Antibody Fv variants against a bacterial MpsC domain protein

The target is a bacterial Na+-translocating membrane potential-generating system MpsC domain-containing protein, or possibly one domain of it. The site lies on its helices and mixes hydrophobic, polar and charged side chains.

Target sequence: MTKGQIEAKISEAVSKFEIEYMGRGPKQIKTIITEDIIVVRLIGFLSPTEKKLAQTKEGIELIKKVRATLFENAKDDLANLIKQVIDVDIAGIYSDVNTVNGEKVIVITLNENLEKKLSQ

Starting antibody Fv: VH: QVQLVQSGAEVKKPGASVKVSCKASGYEFLLYFIHWVRQAPGQGLEWMGRIFPFYGNTKYAPRLQDRVTMTRDTSTSTVYMELSSLRSEDTAVYYCARLTQPGGEEDMVWGQGTTVTVSS VL: DVVMTQSPLSLPVTLGQPASISCKSSQSELFKDISNFLNWFQQRPGQSPRRLIYKASNRLSGVPDRFSGSGSGTDFTLKISRVEAEDVGVYYCMQDFLLLFTFGQGTRLEIK

This is the structural model for those sequences.
Amino acid sequence: MTKGQIEAKISEAVSKFEIEYMGRGPKQIKTIITEDIIVVRLIGFLSPTEKKLAQTKEGIELIKKVRATLFENAKDDLANLIKQVIDVDIAGIYSDVNTVNGEKVIVITLNENLEKKLSQ
Amino acid sequence: QVQLVQSGAEVKKPGASVKVSCKASGYEFLLYFIHWVRQAPGQGLEWMGRIFPFYGNTKYAPRLQDRVTMTRDTSTSTVYMELSSLRSEDTAVYYCARLTQPGGEEDMVWGQGTTVTVSS
Amino acid sequence: DVVMTQSPLSLPVTLGQPASISCKSSQSELFKDISNFLNWFQQRPGQSPRRLIYKASNRLSGVPDRFSGSGSGTDFTLKISRVEAEDVGVYYCMQDFLLLFTFGQGTRLEIK
């Protein structure tokens, strides 16, 4: 498979994960494999309720707490889903939400240079 | 300590509805899924669905989707499961359960069960 | 659409002897290995279920070491090295992929 095909499959896996765990998927999802890192951007991620909550400091703190807890509860399962698509080991998974623009980023660090491996 | 306390036993006629409550305490109610599982006499465990209290979003078992509704009241830390159009086959013990993350040391917490009897 | 199939469904065992329960998942599409989602539960008579094993092989705190889980892919096994009287009950495997619980049919363990 090409790098672009694997990026698309990772996007599918992350989208399925977000729908089942978070209750809705993003409006747009972009995945980039570069060197030993995978970056997934989820755009249009905040619900209408979260957009209202994000208008206050207390609401922003609640959103981040909820999403951090969900991510910690599920990140090993997300790692397993991604390992079904790629054949390199995962070194770490990281996530954060920007409540101003409603964007989420997931960064996955790898034990090998996947981009180079795919170009062979 | 973490507790899930369910409402008492119910006897219903076919065609009626039943609503079982599950009151949570000892943890942050908004941050964890609550699942519902039932067990007919002498039968195995059957997953009915889940709700995430913060968003209120639900996922139901396909066989029950047309008849089950799960809701929550965040002010009382309580989830509800309502099953409509009851049949004798719905006679069972109904459990609520809080999911803990896979790999965590804390076990999955179960309610004490609510017996629902549907008799014609 | 996922089915978890246990065998045997009835398991009479002599005290002190080993017991073995098989669990197979019909999950096959994008998943080559469901071990991170595979749980084993014990339900003693008149009690709520209790989780024994998570991620196919990890014992929860307070579970005796005579219980062990193994397997990979879609095929898993729960073993009890020496059955004791308190082990009587029904044992379930369960897959929790994407927080969708799918239970096996259950295996009733009884003492001969």
């Amino acid at each position: 498979m090409t790098k672009g095909q694997i990026e698309a499959k990772i996007s599918e896996a992350v989208s399925k994960f977000e729908i089942e765990y978070m209750g809705r998927g993003p409006k747009q999802i972009k995945t980039i494999i570069t060197e030993d890192i995978i970056v997934v951007r989820l755009i249009g991620f905040l619900s209408p309720t979260e957009k209202k909550l994000a208008q206050t400091k207390e609401g922003i703190e609640l959103i981040k707490k909820v999403r951090a807890t969900l991510f910690e509860n599920a990140k090993d399962d997300l790692a397993n889903l991604i390992k079904q698509v790629i054949d390199v080991d995962i070194a770490g998974i990281y996530s954060d939400v920007n409540t101003v623009n409603g964007e989420k980023v997931i960064v996955i660090t790898l034990n090998e240079n996947l981009e180079k491996k795919l170009s062979q | 300590q973490v507790q899930l306390v369910q409402s008492g036993a119910e006897v219903k006629k076919p065609g009626a509805s039943v609503k079982v409550s599950c009151k949570a305490s000892g943890y942050e109610f908004l941050l964890y899924f609550i699942h519902w599982v039932r067990q007919a006499p002498g039968q195995g465990l059957e997953w009915m669905g889940r709700i995430f209290p913060f968003y209120g979003n639900t996922k139901y078992a396909p066989r029950l989707q047309d008849r089950v509704t799960m809701t929550r009241d965040t002010s009382t830390s309580t989830v509800y499961m309502e099953l409509s159009s009851l049949r004798s086959e719905d006679t069972a013990v109904y459990y609520c359960a809080r999911l803990t993350q896979p790999g965590g040391e804390e076990d999955m917490v179960w309610g004490q069960g609510t017996t629902v009897t549907v008799s014609s | 659409d996922v089915v978890m199939t246990q065998s045997p469904l009835s398991l009479p065992v002599t005290l002190g002897q080993p017991a073995s329960i098989s669990c197979k998942s019909s999950q096959s599409e994008l998943f080559k290995d469901i071990s991170n989602f595979l749980n084993w539960f014990q339900q003693r008579p008149g009690q709520s279920p209790r989780r024994l094993i998570y991620k196919a092989s990890n014992r929860l705190s307070g579970v005796p070491d005579r219980f062990s889980g193994s397997g990979s892919g879609t095929d898993f096994t729960l073993k009890i090295s020496r059955v004791e009287a308190e082990d009587v009950g029904v044992y379930y495997c369960m897959q929790d992929f994407l927080l969708l619980f799918t239970f096996g049919q259950g295996t009733r363990l009884e003492i001969k």

All structures and binding effects here come from evaluation in silico, not from measurement. Antibody residues are marked heavy or light, and numbering runs sequentially along each chain.

1. Light Leu98 in CDR-L3 rests against target Glu20 and Tyr21, so what does light L98P do? The design performs about as well in silico as the starting one, which is kept. Proline only grazes target Asp77, suggesting that the leucine's contacts add little in this setting.

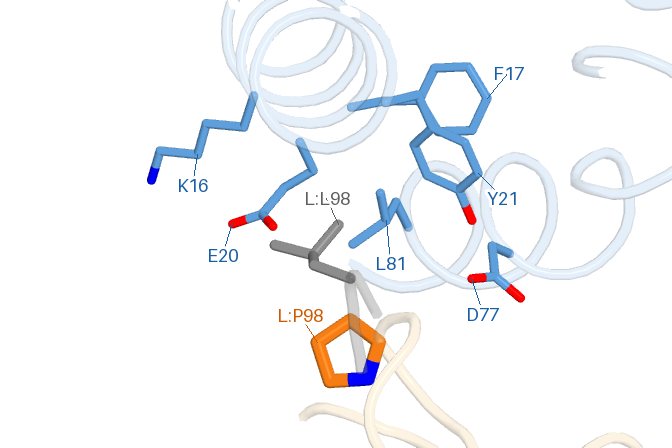
Light L98P is shown with the old side chain in gray, the new one in orange and target residues, including Glu20, Tyr21 and Asp77, in blue. These views use one predicted model apiece and draw its polar contacts as dashes; the text follows the consensus of the predictions, so the two can differ.

2. What happens when light K55N replaces the CDR-L2 lysine that forms a salt bridge with target Asp76? The modelled interface holds level, and the mutation is not carried forward. Asparagine makes no lasting contact with the target. The bridge may be worth little, as is common for charge pairs exposed to water.

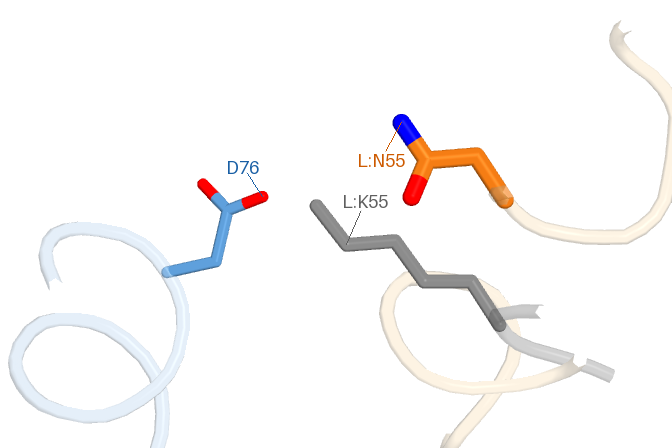
Light K55N is shown beside target Asp76.

3. Heavy Leu31 in CDR-H1 touches target Lys65, Val66 and Thr69, while light Phe97 in CDR-L3 touches target Leu81. How do heavy L31K and light F97L fare together? The design underperforms the start in silico by a wide margin, and both mutations are dropped. The predicted complex is too uncertain to assign new contacts. Repulsion from target Lys65 or poorer coverage of target Leu81 could be responsible, but the two effects cannot be separated.

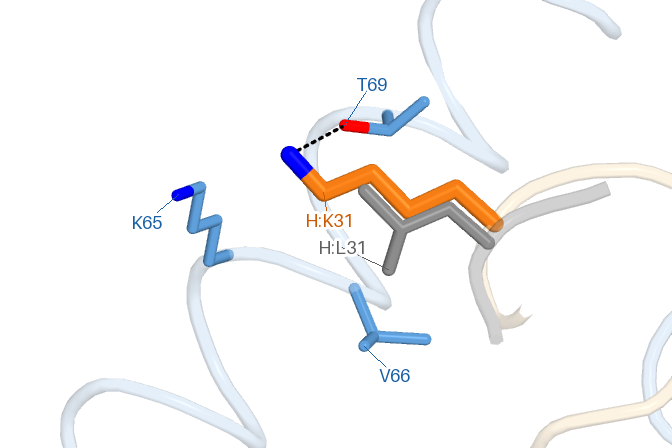
Heavy L31K is shown with target Lys65, Val66 and Thr69.

4. Heavy Gln101 in CDR-H3 lies against target Asn73, and light Phe31 in CDR-L1 against target Leu81 and Gln84. What follows from pairing heavy Q101K with light F31L? The modelled interface improves, making this the best design so far. The lysine still touches target Asn73 and adds a salt bridge to Asp77, while the leucine meets target Asn80 and Gln84. Elsewhere, heavy Arg50 loses its bridge to target Glu20, and heavy Asn57 its contact with target Gly23. The new charge pair plausibly helps, although neither mutation can be credited alone.

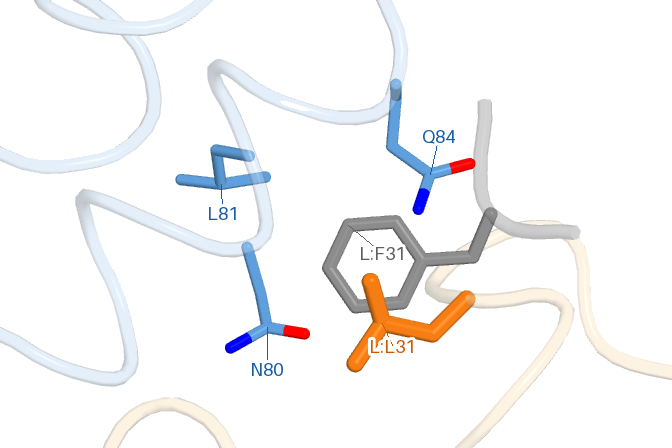
Light F31L is shown with target Asn80, Leu81 and Gln84.

5. Heavy Leu31 now touches target Lys65 and Val66, and light Leu31 touches target Asn80 and Gln84. What do heavy L31V and light L31H do together? In silico, the result roughly matches the best design so far, so neither is kept. Valine contacts target Val66 and Thr69, histidine finds no regular partner, and light Phe97 picks up target Asn80. Both positions seem tolerant of these changes, unless opposing effects cancel.

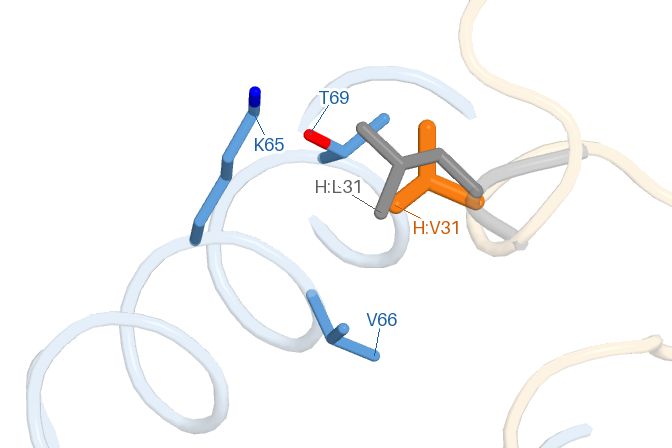
Heavy L31V is shown near target Lys65, Val66 and Thr69.

6. In the best design so far, light Leu98 touches target Glu20 and Asp77, with a backbone hydrogen bond to the latter. How does light L98M compare? It outperforms that design in silico and is carried forward. Methionine preserves those interactions and also reaches target Phe17, Tyr21 and Leu81, while heavy Asn57 regains target Gly23. The longer, flexible side chain probably fits a hydrophobic patch that leucine misses in this background.

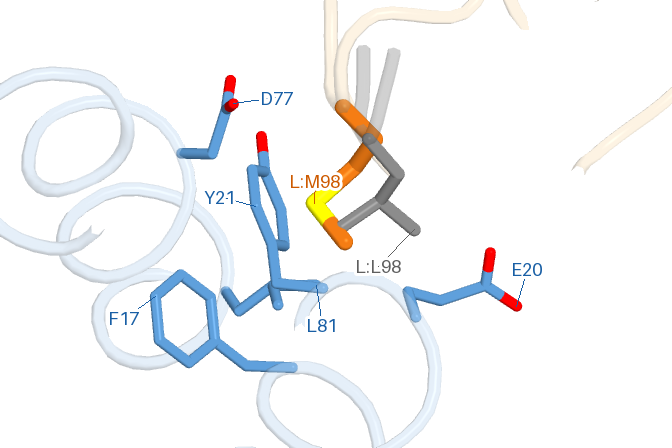
Light L98M is shown among target Phe17, Glu20, Tyr21, Asp77 and Leu81.

7. Light Phe37 in CDR-L1 lies over target Asp76, Asp77 and Asn80, so what is the effect of light F37E? The modelled interface improves, and this becomes the best design so far. Glutamate hydrogen-bonds to target Asn80 and touches Asp77, despite their like charges. Heavy Phe33 and Phe52 gain contact with target Met22, and heavy Arg50 bonds to the backbone of target Tyr21. Heavy Asn57 gives up target Tyr21 and Gly23, and light Leu30 loses a backbone hydrogen bond to target Gln84. The new bonds and closer fit around Met22 may outweigh the repulsion and these losses.

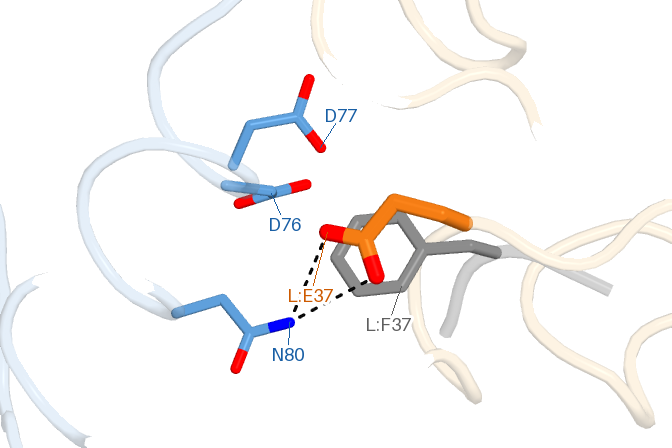
Light F37E is shown with target Asp76, Asp77 and Asn80.

8. What comes of heavy R50Y, at the CDR-H2 arginine that hydrogen-bonds to the backbone of target Tyr21? The modelled interface deteriorates sharply, so arginine stays. Tyrosine only brushes target Glu20. Although light Leu99 gains target Tyr21, heavy Phe33, Phe52 and Asn57 all lose interactions with target Met22. A rigid ring probably cannot reproduce arginine's reach to the backbone, which may unsettle its neighbours.

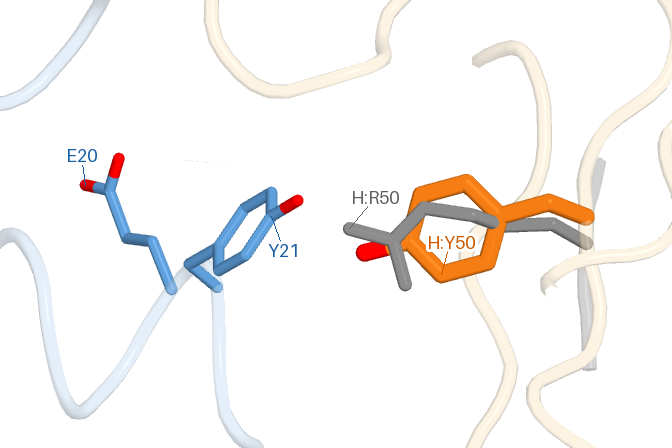
Heavy R50Y is shown beside target Glu20 and Tyr21.

9. Heavy Asn57 in CDR-H2 hydrogen-bonds to the backbone of target Met22, so how does heavy N57Q fare? Little changes in silico, and the best design so far stands. Glutamine keeps the bond and also leans on Met22, while heavy Lys59 gains a hydrogen bond to the backbone of target Glu20. The longer amide appears to be an equivalent substitute.

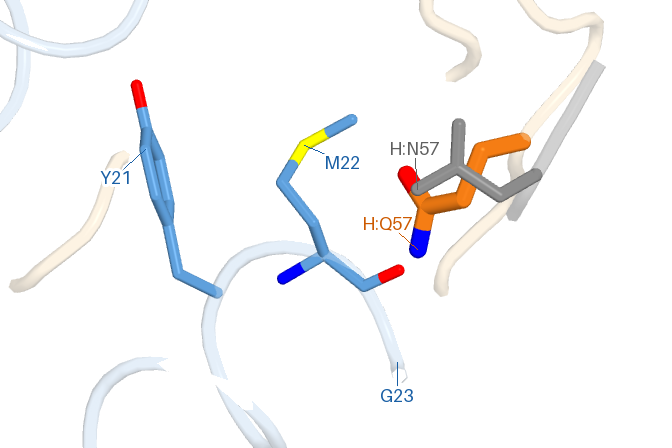
Heavy N57Q is shown with target Tyr21, Met22 and Gly23.

10. What if the same asparagine, with its bond to target Met22, is changed by heavy N57V? The modelled interface is about as good as before, and asparagine is retained. Valine sits against Met22 without the hydrogen bond, and heavy Phe54 loses contact with target Leu53. Either the bond matters little or nonpolar contact makes up for it.

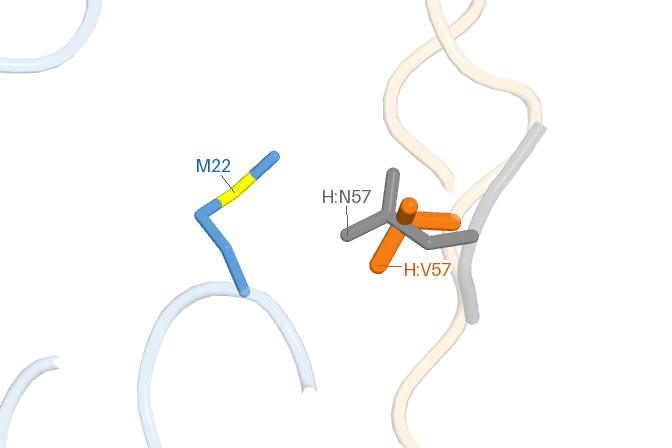
Heavy N57V is shown next to target Met22.

11. Heavy Tyr55 in CDR-H2 contacts target Met22, Glu50, Val66 and Arg67, hydrogen-bonding to both charged residues. What does heavy Y55H do? This design underperforms the best design so far in silico and is set aside. Histidine holds no consistent contact, heavy Phe33 and Phe52 part from target Met22, and heavy Arg50 loses its backbone bond. Heavy Phe54 gains target Glu50 and light Leu99 gains target Tyr21, evidently without compensating. Histidine is probably too short to stand in for tyrosine's ring and hydroxyl.

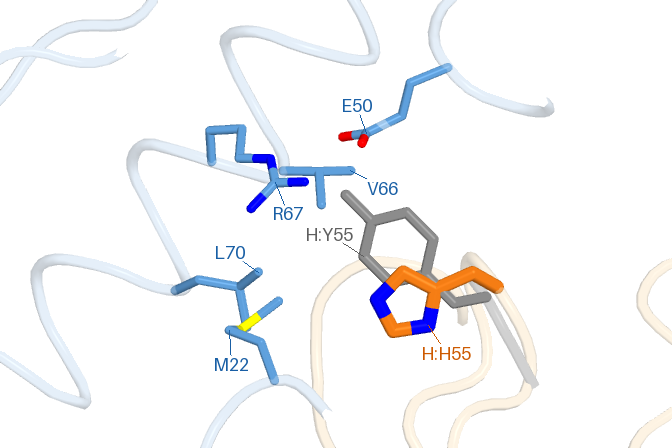
Heavy Y55H is shown among target Met22, Glu50, Val66, Arg67 and Leu70.

12. Light Met98 now touches target Phe17, Glu20 and Tyr21 and has a backbone hydrogen bond to Asp77. What does the reversal, light M98L, bring? The two designs are about even in silico, so methionine remains. Leucine keeps all these interactions and also rests against Asp77. With light Glu37 present, leucine reaches the aromatic residues it missed before, which may explain why methionine's earlier advantage is absent.

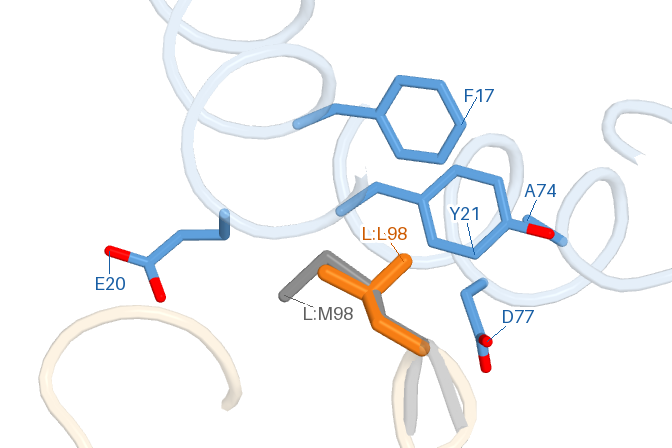
Light M98L is shown with target Phe17, Glu20, Tyr21 and Asp77.

13. How does the design respond when heavy E28N replaces the CDR-H1 glutamate that forms a salt bridge with target Lys65? Its modelled interface deteriorates, and glutamate is kept. Asparagine has no stable partner, and heavy Phe33 and Phe52 lose target Met22. The charge pair likely helps to seat the heavy chain in a way that a neutral amide cannot.

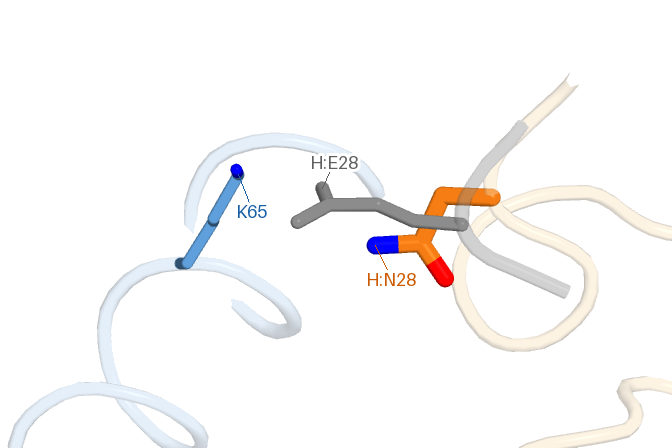
Heavy E28N is shown beside target Lys65.

14. Heavy Lys101 forms a salt bridge with target Asp77, so what results from heavy K101L? In silico, the design greatly underperforms the best design so far, and lysine stays. Leucine makes only glancing contact with target Asn73. Light Leu99 gains target Tyr21, but heavy Arg50 loses its backbone bond, and heavy Phe33 and Phe52 lose target Met22. A positive charge probably matters here because target Asp77 also lies close to the acidic light Glu37 and Asp96.

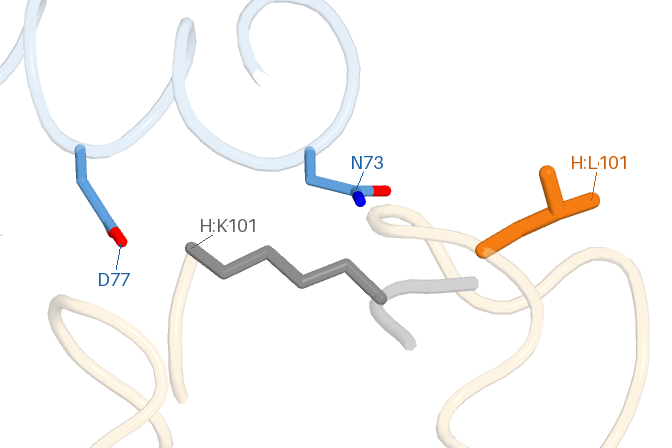
Heavy K101L is shown with target Asn73 and Asp77.

The best design overall is design 7, which carries heavy Q101K and light F31L, F37E and L98M. It far outperforms the start in silico, and its interface is predicted with confidence.

Final sequence: VH: QVQLVQSGAEVKKPGASVKVSCKASGYEFLLYFIHWVRQAPGQGLEWMGRIFPFYGNTKYAPRLQDRVTMTRDTSTSTVYMELSSLRSEDTAVYYCARLTKPGGEEDMVWGQGTTVTVSS VL: DVVMTQSPLSLPVTLGQPASISCKSSQSELLKDISNELNWFQQRPGQSPRRLIYKASNRLSGVPDRFSGSGSGTDFTLKISRVEAEDVGVYYCMQDFMLLFTFGQGTRLEIK

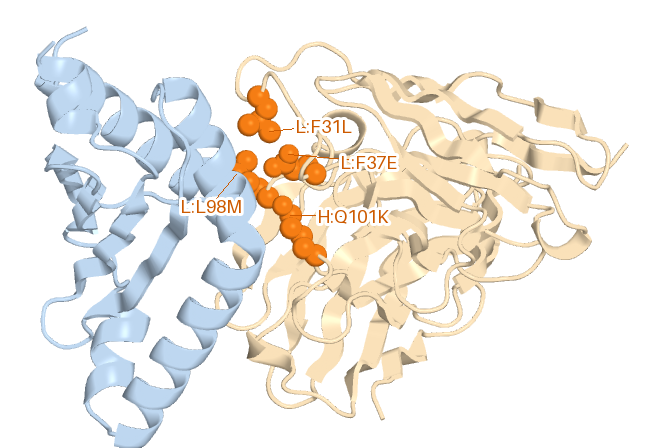
The whole final complex is shown with the target in pale blue, the antibody in pale orange and the side chains that differ from the start as orange spheres.

Against this target, the predictions favor complementary charges at two positions: heavy Lys101 facing target Asp77, and heavy Glu28 facing target Lys65. They also favor long hydrogen-bonding side chains in CDR-H2, with heavy Arg50 reaching the backbone of target Tyr21 and heavy Tyr55 reaching target Glu50 and Arg67. Contact of the aromatic heavy Phe33 and Phe52 with target Met22 accompanies the strongest predicted interfaces.

On the light chain, the predictions prefer glutamate to phenylalanine at position 37, beside target Asn80. With that glutamate present, either methionine or leucine at light 98 suits target Phe17 and Tyr21. Light 55 and heavy 57 tolerate the substitutions tried. The changes to avoid, by these predictions, are removing the charge at heavy 28 or 101, putting tyrosine at heavy 50 or histidine at heavy 55, and combining heavy L31K with light F97L.